# Variants of a minibinder against a Schleiferilactobacillus NlpC/P60 protein

The target is an NlpC/P60 domain-containing protein from Schleiferilactobacillus.

Target sequence: MTKSINLDQVIGYMVVLQSHRITYSMAGSRTGADGTADCSGALYAALRAGGATDAGYVLDTDTLPAWLAYNGFIEIASNGAWSAQRGDVFIWGEKSQSAGGNGHTGIFVNEREIINCNYPENGIAIDQYHAFWEKAHRPYYRAYRYDAANARANQQVLDK

Starting binder sequence: MEKVKRVYVFQPKPTVPIVVFGAELESGKKKEFLPKALDEPIDEESLREYLKRRAEREGVEVTEEDIEEMLKQYKEFNKKFLEKLKQ

In silico complex, binder last:
Amino acid sequence: MTKSINLDQVIGYMVVLQSHRITYSMAGSRTGADGTADCSGALYAALRAGGATDAGYVLDTDTLPAWLAYNGFIEIASNGAWSAQRGDVFIWGEKSQSAGGNGHTGIFVNEREIINCNYPENGIAIDQYHAFWEKAHRPYYRAYRYDAANARANQQVLDK
Amino acid sequence: MEKVKRVYVFQPKPTVPIVVFGAELESGKKKEFLPKALDEPIDEESLREYLKRRAEREGVEVTEEDIEEMLKQYKEFNKKFLEKLKQ
């Protein structure tokens, strides 16, 4: 059975978390279930709401890439230019060095804006990506784009 | 700090390339404190530091022997993952 991620449902879930006025914390549920979340926990929960597979653990920025690939996301930029679109996921920090407070992640709602759970705004906010990235001193970034055909291929390899 | 009966590494979903490091305490409680992807090169010294810091954050007393056991189990998962990719 083919299962696809619905990116509008992912983004919609982030908006629901925003409307519930969750606050930022790396402790607790991390998903918003207890009224608090962090960047990767909120995004993980939103991707799950949009149809991503259960990883069995609330992931962080160091573990999201492997799970994103399993769910059909393709890395489309590694600290290089890309034309962002709705549904693209960004992760700040180099591979294996973004965990905890060292990285950040969120999802694009359009070509210029992200929805993300962050510490400075104490919760879920829509931010202008480029300005937000510059304010954070231009961290190393990776970007991921969903492709349903890639999801089927990766799951067939790893599910065997 | 709570005393550790044993440490372990497990893969929560066998098809998702993620493992979690944890400890079973003398009380019988379990503390799970560091997820790690299987698809990345191992930087053992960084991982040792992360394991120590995360165990301390959870109030869990791990020994150097506990750290080495967790690394040994992780390497076995990583090896199996890489072999799966070759098929």

Nothing here was measured; all structures and effects on binding are computed predictions.

## 1. D39→L

The binder change D39→L is expected to reduce affinity sharply relative to the starting sequence, which remains the template. D39 sits in a loop and only grazes target A66. The leucine variant cannot be placed reliably on the target. So light a contact does not explain the loss, though this loop may need a charged or polar side chain.

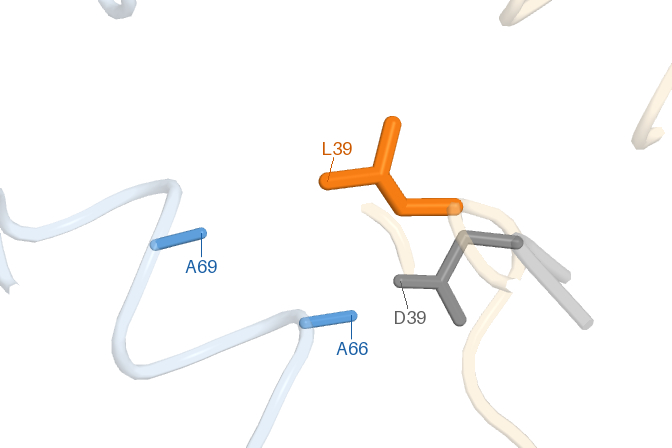
D39→L near target A66 and A69, with the old side chain in gray, the new one in orange and target residues in blue. The close-ups each come from a single predicted structure, whose polar contacts are dashed; the description keeps to bonds found in a majority of the models.

## 2. P35→V

With P35→V, predicted affinity is lower, and the change is dropped. Binder P35, in the third strand, rests against target Y57 and T63, whereas the valine design has no dependable binding geometry. Both side chains are small and nonpolar, so proline's ring shape or its restraint on the backbone may be what matters.

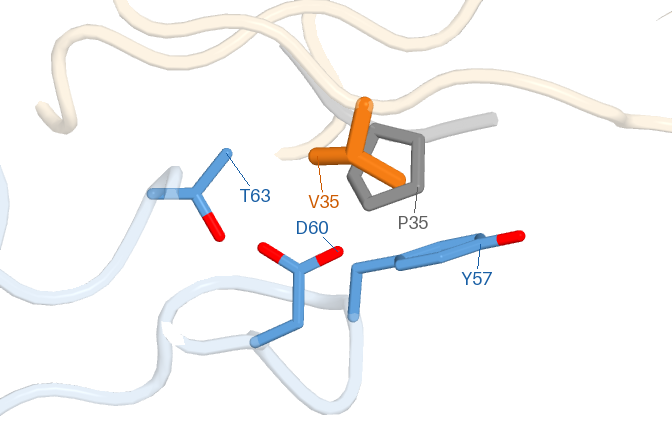
P35→V beside target Y57, D60 and T63.

## 3. K13→N + K36→S

The design K13→N + K36→S underperforms by a wide margin in silico. In the template, loop residue K13 lies along target D54, A55 and G56 and forms a salt bridge with D54, while K36 in the third strand only brushes target T63 and S96. The variant's placement is uncertain. Neutral asparagine cannot keep the salt bridge, which is a plausible cause, but the two changes are not separated.

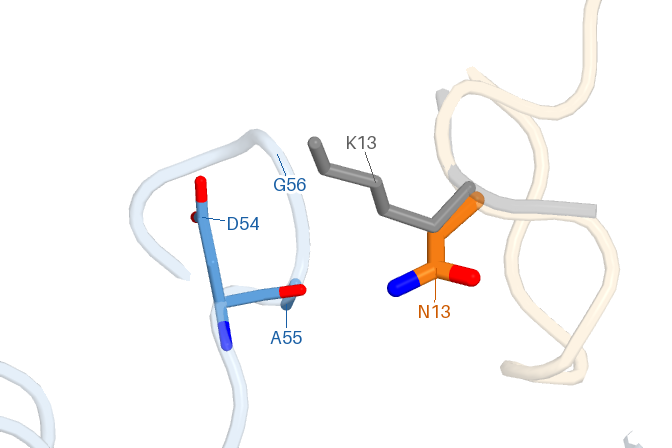
K13→N laid onto the template's pose, with target D54, A55 and G56.

## 4. P12→S + Y50→A

Together, P12→S + Y50→A are predicted to diminish binding greatly. Binder P12 sits in a loop against target G56, and Y50, in the binder's first helix, just reaches target S96. No trustworthy complex emerges for the variant. Serine could loosen the loop and alanine removes an aromatic ring, so either change may contribute.

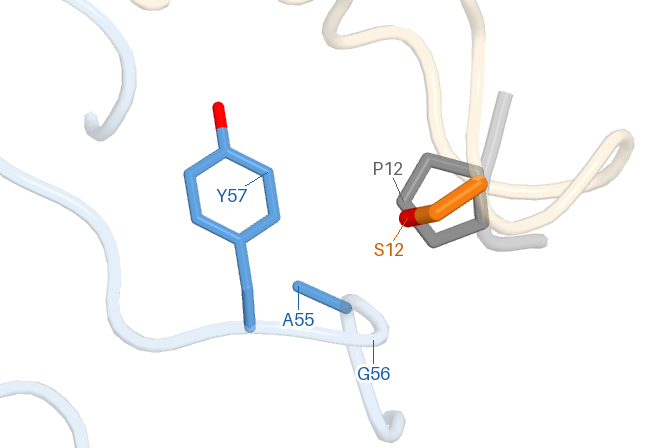
P12→S next to target A55, G56 and Y57.

## 5. A37→L + E40→W

Predicted affinity is much lower for A37→L + E40→W. Binder A37, in the third strand, makes glancing contact with target D62, T63 and A66, and loop residue E40 lies against target K95. The new contacts cannot be assigned with confidence. Both changes add hydrophobic bulk, and tryptophan also removes a negative charge beside the target lysine, so crowding and lost attraction are both possible.

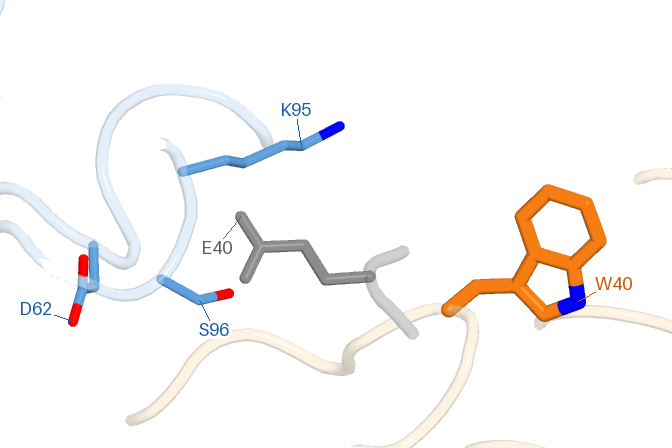
E40→W overlaid on the template's pose, with target D62, K95 and S96.

## 6. A37→Q + E40→V

At the same binder positions, A37→Q + E40→V is expected to reduce affinity steeply. Again the binding geometry is unresolved. Glutamine is polar and valine far smaller than tryptophan, yet this pair shares two features with the last: a larger residue near target T63 and the loss of the acid beside target K95. Either could underlie both results.

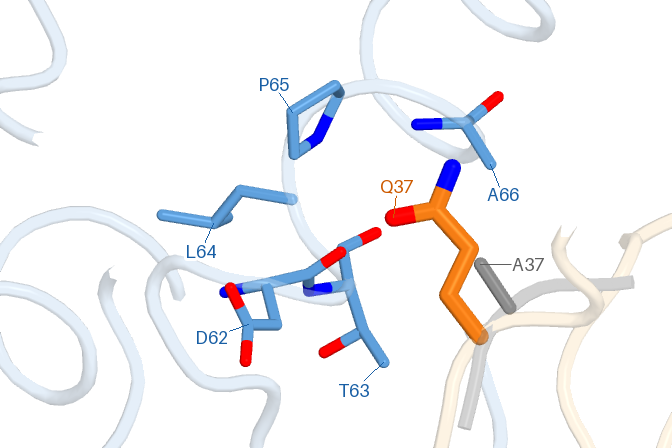
A37→Q superposed on the template's pose, near target D62, T63, P65 and A66.

## 7. I18→V + D39→Y

The pair I18→V + D39→Y strongly underperforms the template in silico. I18, in the binder's second strand, nestles against target L59 and T63, while D39 lies at the edge of the interface by target A66. The variant finds no convincing position. Valine may leave a small hydrophobic gap, but replacing D39 alone was already costly in design 1, so the loss cannot be assigned to position 18.

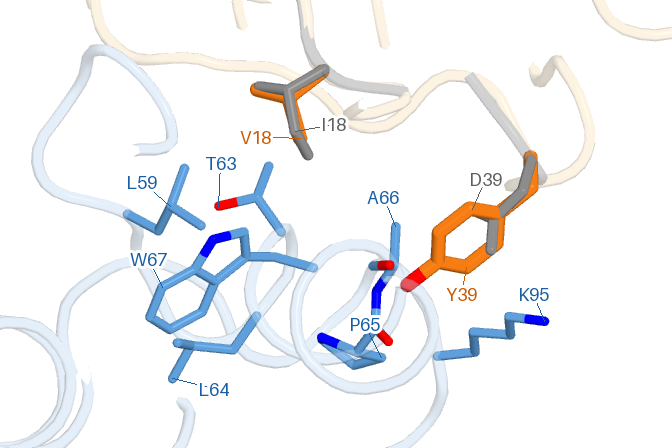
I18→V + D39→Y laid onto the template's pose, with target residues including L59, T63, A66 and W67.

## 8. T15→K

The change T15→K is predicted to boost binding, and this design becomes the template. In the binder loop that also carries K13, T15 hydrogen-bonds to target Y70 and contacts target Y70, L158 and D159. Lysine keeps only the contact with D159. A positive charge near that aspartate may be favorable, but no salt bridge is modelled, and the contacts alone do not account for the gain.

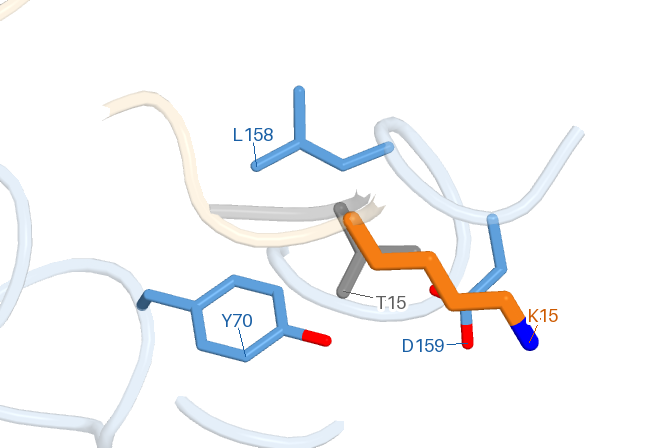
T15→K among target Y70, L158 and D159.

## 9. V20→M + L34→V

Against the new template, V20→M + L34→V has far lower predicted affinity. Binder V20, in the second strand, presses against target Y57, which L34 in the third strand only skims. The variant yields no reliable complex. Lengthening one side chain and shortening the other may spoil the fit around this tyrosine, although neither change is tested alone.

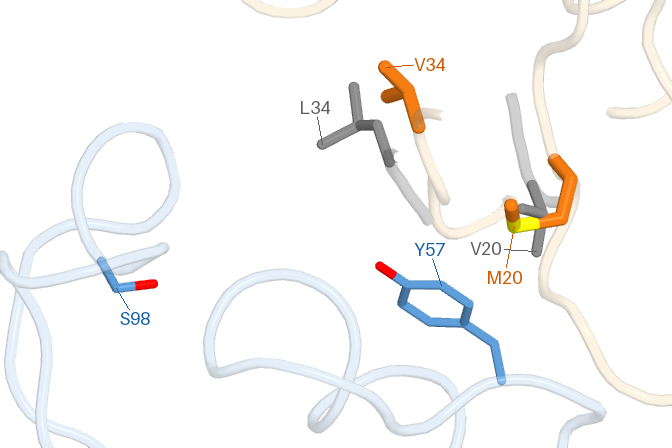
V20→M + L34→V with target Y57 and S98.

## 10. F33→L + A37→F

Combining F33→L + A37→F is predicted to diminish binding substantially. Both positions belong to the binder's third strand, where F33 lightly meets target Y57 and A37 lightly meets target T63 and A66. How the variant would sit is unclear. Leucine, glutamine and now phenylalanine at position 37 all accompany large losses, which suggests limited room, though each comes with a second change.

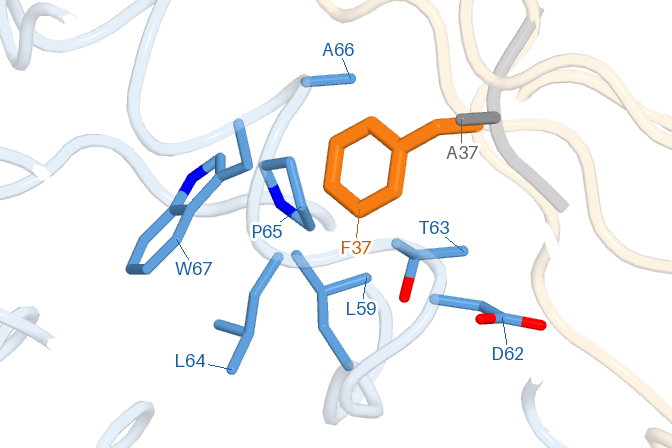
A37→F overlaid on the template's pose, near target L59, D62, T63, A66 and W67.

## 11. K13→S + E40→S

In silico, K13→S + E40→S underperforms severely. Template K13 retains its salt bridge to target D54 and its contacts with A55 and G56, while binder E40 here hydrogen-bonds to target S96. With two short, neutral serines, the binder has no well-defined placement. Losing charge and reach in either loop could explain the result.

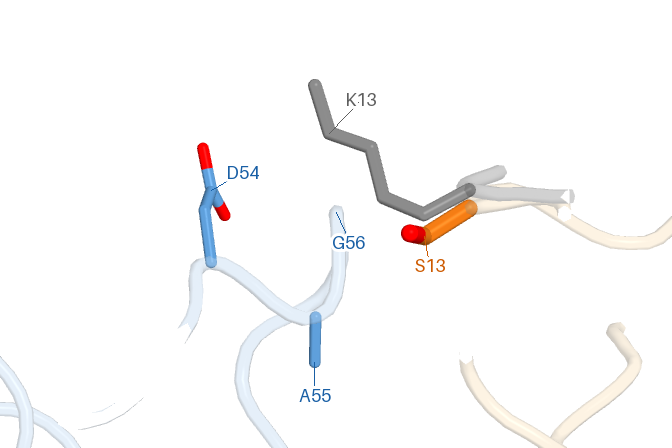
K13→S beside target D54, A55 and G56.

## 12. L47→Y

L47→Y is expected to enhance affinity and joins K15 in the template. The position lies in the binder's first helix, and neither leucine nor tyrosine makes a persistent contact with the target. Direct contacts therefore do not explain the gain. An indirect effect on how the helix supports the binding surface is possible.

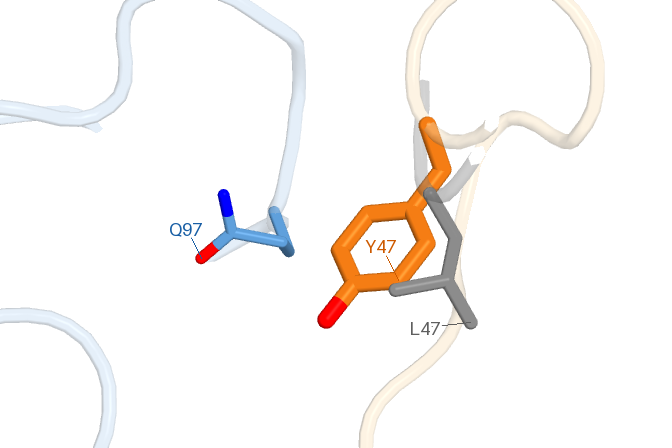
L47→Y shown with target Q97.

## 13. K15→S + K36→G

The design K15→S + K36→G outperforms the template in silico, and both changes are carried forward with Y47. Where binder K15 only leans on target D159, S15 contacts both L158 and D159, hydrogen-bonding to the L158 backbone and to D159. A short hydroxyl side chain appears well suited to this end of the target. Binder position 36 makes only a faint contact with target T63 before and after.

Elsewhere, binder P17 gains a contact with target A66 and loses one with L158, binder A37 settles against target T63, and binder D43 meets target S96. The new hydrogen bonds offer a reasonable explanation, but glycine could also let the third strand adjust, so the credit belongs to the pair.

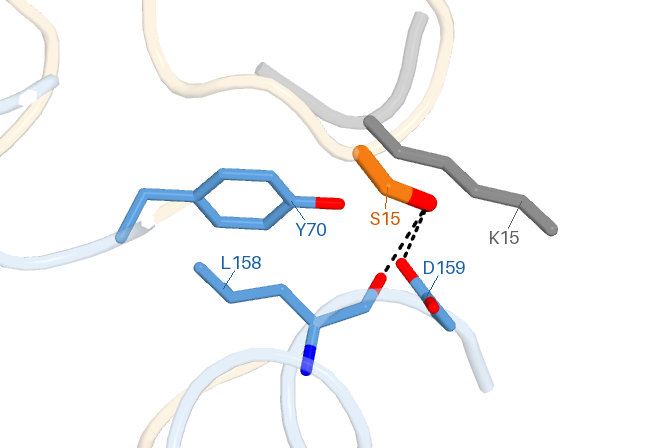
K15→S with target Y70, L158 and D159.

## 14. E40→F

On its own, E40→F gives a much lower predicted affinity. In the current template, this loop glutamate has only marginal contact with target K95, and the phenylalanine design cannot be positioned with any certainty. The loss is out of proportion to that contact. It may reflect longer-range attraction to the lysine, or the loop's own preference for an acidic residue.

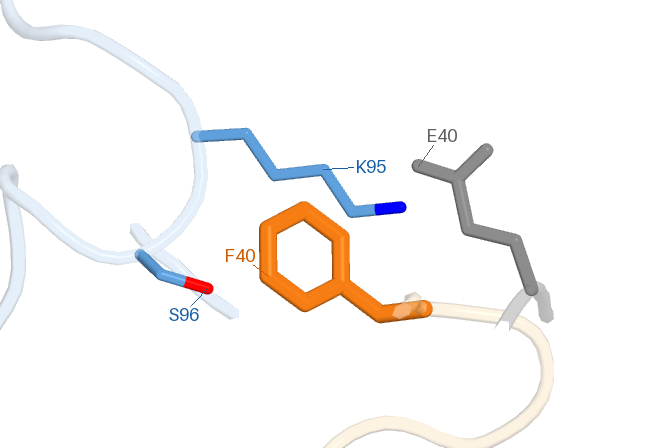
E40→F superposed on the template's pose, near target K95 and S96.

## 15. E40→K

The charge reversal E40→K is expected to reduce affinity markedly. In place of glutamate's slight contact with target K95, lysine forms a salt bridge with target D62, and the binder shifts. Binder S15 loses both its hydrogen bond and its packing with target L158, and binder P17 parts from target Y70. The new ion pair apparently does not offset these losses. Every design that replaces E40, whether with an aromatic, aliphatic, polar or basic residue, fares far worse than its template.

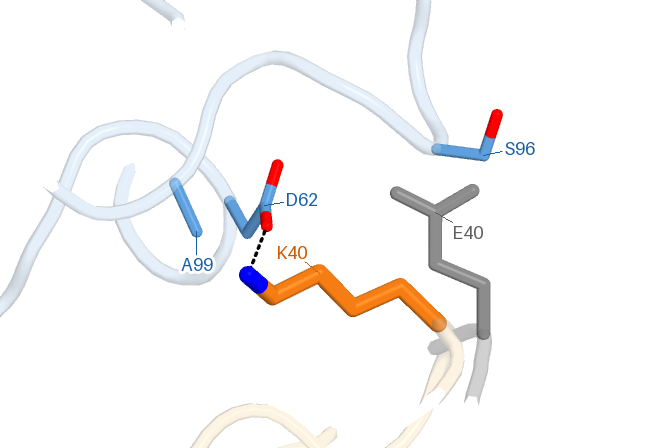
E40→K with the template binder laid onto the new pose, near target D62, S96 and A99.

## 16. V16→N

Binding is predicted to diminish greatly with V16→N. Binder loop residue V16 fits against target A55 and Y70. Asparagine keeps the Y70 contact and adds a hydrogen bond to the backbone of target D54, but gives up A55. A site formed by a methyl group and an aromatic ring probably suits a compact nonpolar side chain better than an amide, which is costly to remove from water.

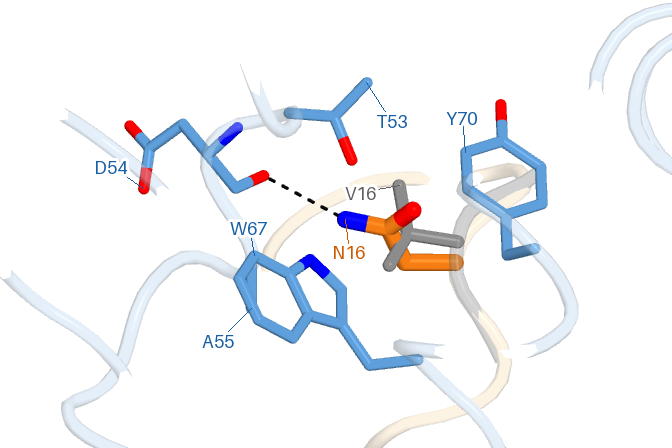
V16→N among target D54, A55, W67 and Y70.

## 17. K13→L + P17→G

K13→L + P17→G underperforms heavily in silico. Within one binder loop, K13 pairs with target D54 and runs along A55 and G56, while P17 rests on target A66 and Y70. No credible arrangement is obtained for the variant. Leucine cannot form the salt bridge, and glycine removes both a contact surface and a backbone restraint. All the K13 replacements accompany large losses, but none is made in isolation.

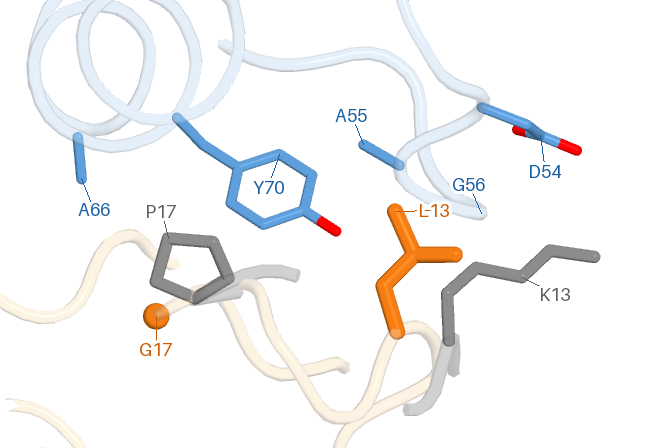
K13→L + P17→G laid onto the template's pose, with target D54, A55, G56, A66 and Y70.

## 18. V16→L + F81→Y

For V16→L + F81→Y, predicted affinity is far lower, and the template stands. Local contacts persist: binder L16 still meets target A55 and Y70, and Y81, in the binder's second helix, still meets target L158. However, binder K13 loses target G56, and binder S15 loses its hydrogen bond and packing with L158. Either the larger leucine or the added hydroxyl may displace the loop from its partners.

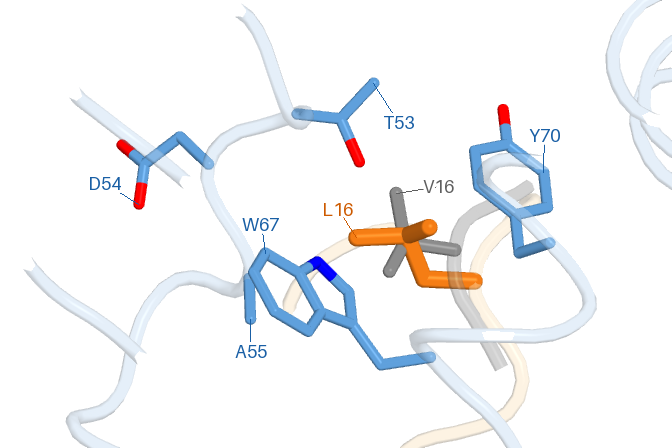
V16→L among target D54, A55, W67 and Y70.

## The best design and what the target favors

Design 13 is the best of the series. It differs from the start by T15→S + K36→G + L47→Y, far outperforms it in silico, and has a confidently predicted interface.

Final binder sequence: MEKVKRVYVFQPKPSVPIVVFGAELESGKKKEFLPGALDEPIDEESYREYLKRRAEREGVEVTEEDIEEMLKQYKEFNKKFLEKLKQ

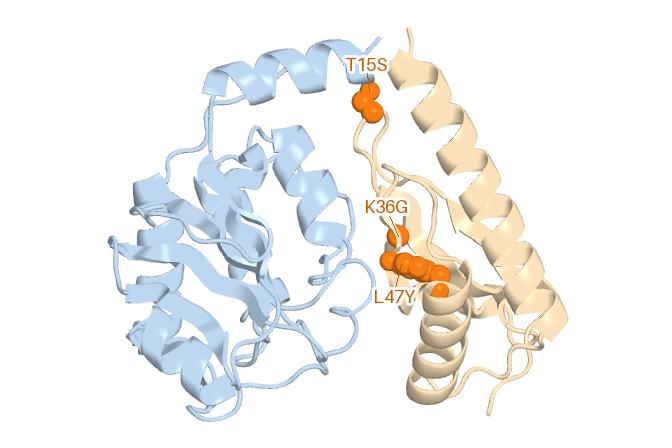
The whole final complex, with the target in pale blue, the binder in pale orange and the side chains that differ from the start as orange spheres.

The predictions favor a closely fitted loop at binder positions 12 to 17. P12 lies on target G56, a positive K13 pairs with target D54, a compact nonpolar V16 meets target A55 and Y70, and P17 covers target A66 and Y70. Position 15 accepts different polar side chains, with serine in the best design hydrogen-bonding to target L158 and D159. Binder F81 and K84 also gather around L158. The case for valine at position 16 includes a single change, whereas the cases for P12, K13, P17 and F81 rest on paired changes, and K84 is untested.

On the binder's strands, the favored surface has small to medium nonpolar residues, I18, V20, P35 and A37, over the target patch that includes Y57, L59, T63 and W67. Binder D43 and Y50 meet the target loop at S96. The predictions also favor keeping the acids D39 and E40 and placing tyrosine at position 47, although these residues make little or no direct contact with the target.

The models disfavor replacing either acid, exchanging P35 for valine or putting an amide at position 16. Less directly, they disfavor removing the charge of K13 or enlarging positions 16 and 37. An added hydrogen bond or salt bridge is not enough to raise predicted affinity here, as designs 15 and 16 each gain one while giving up existing contacts.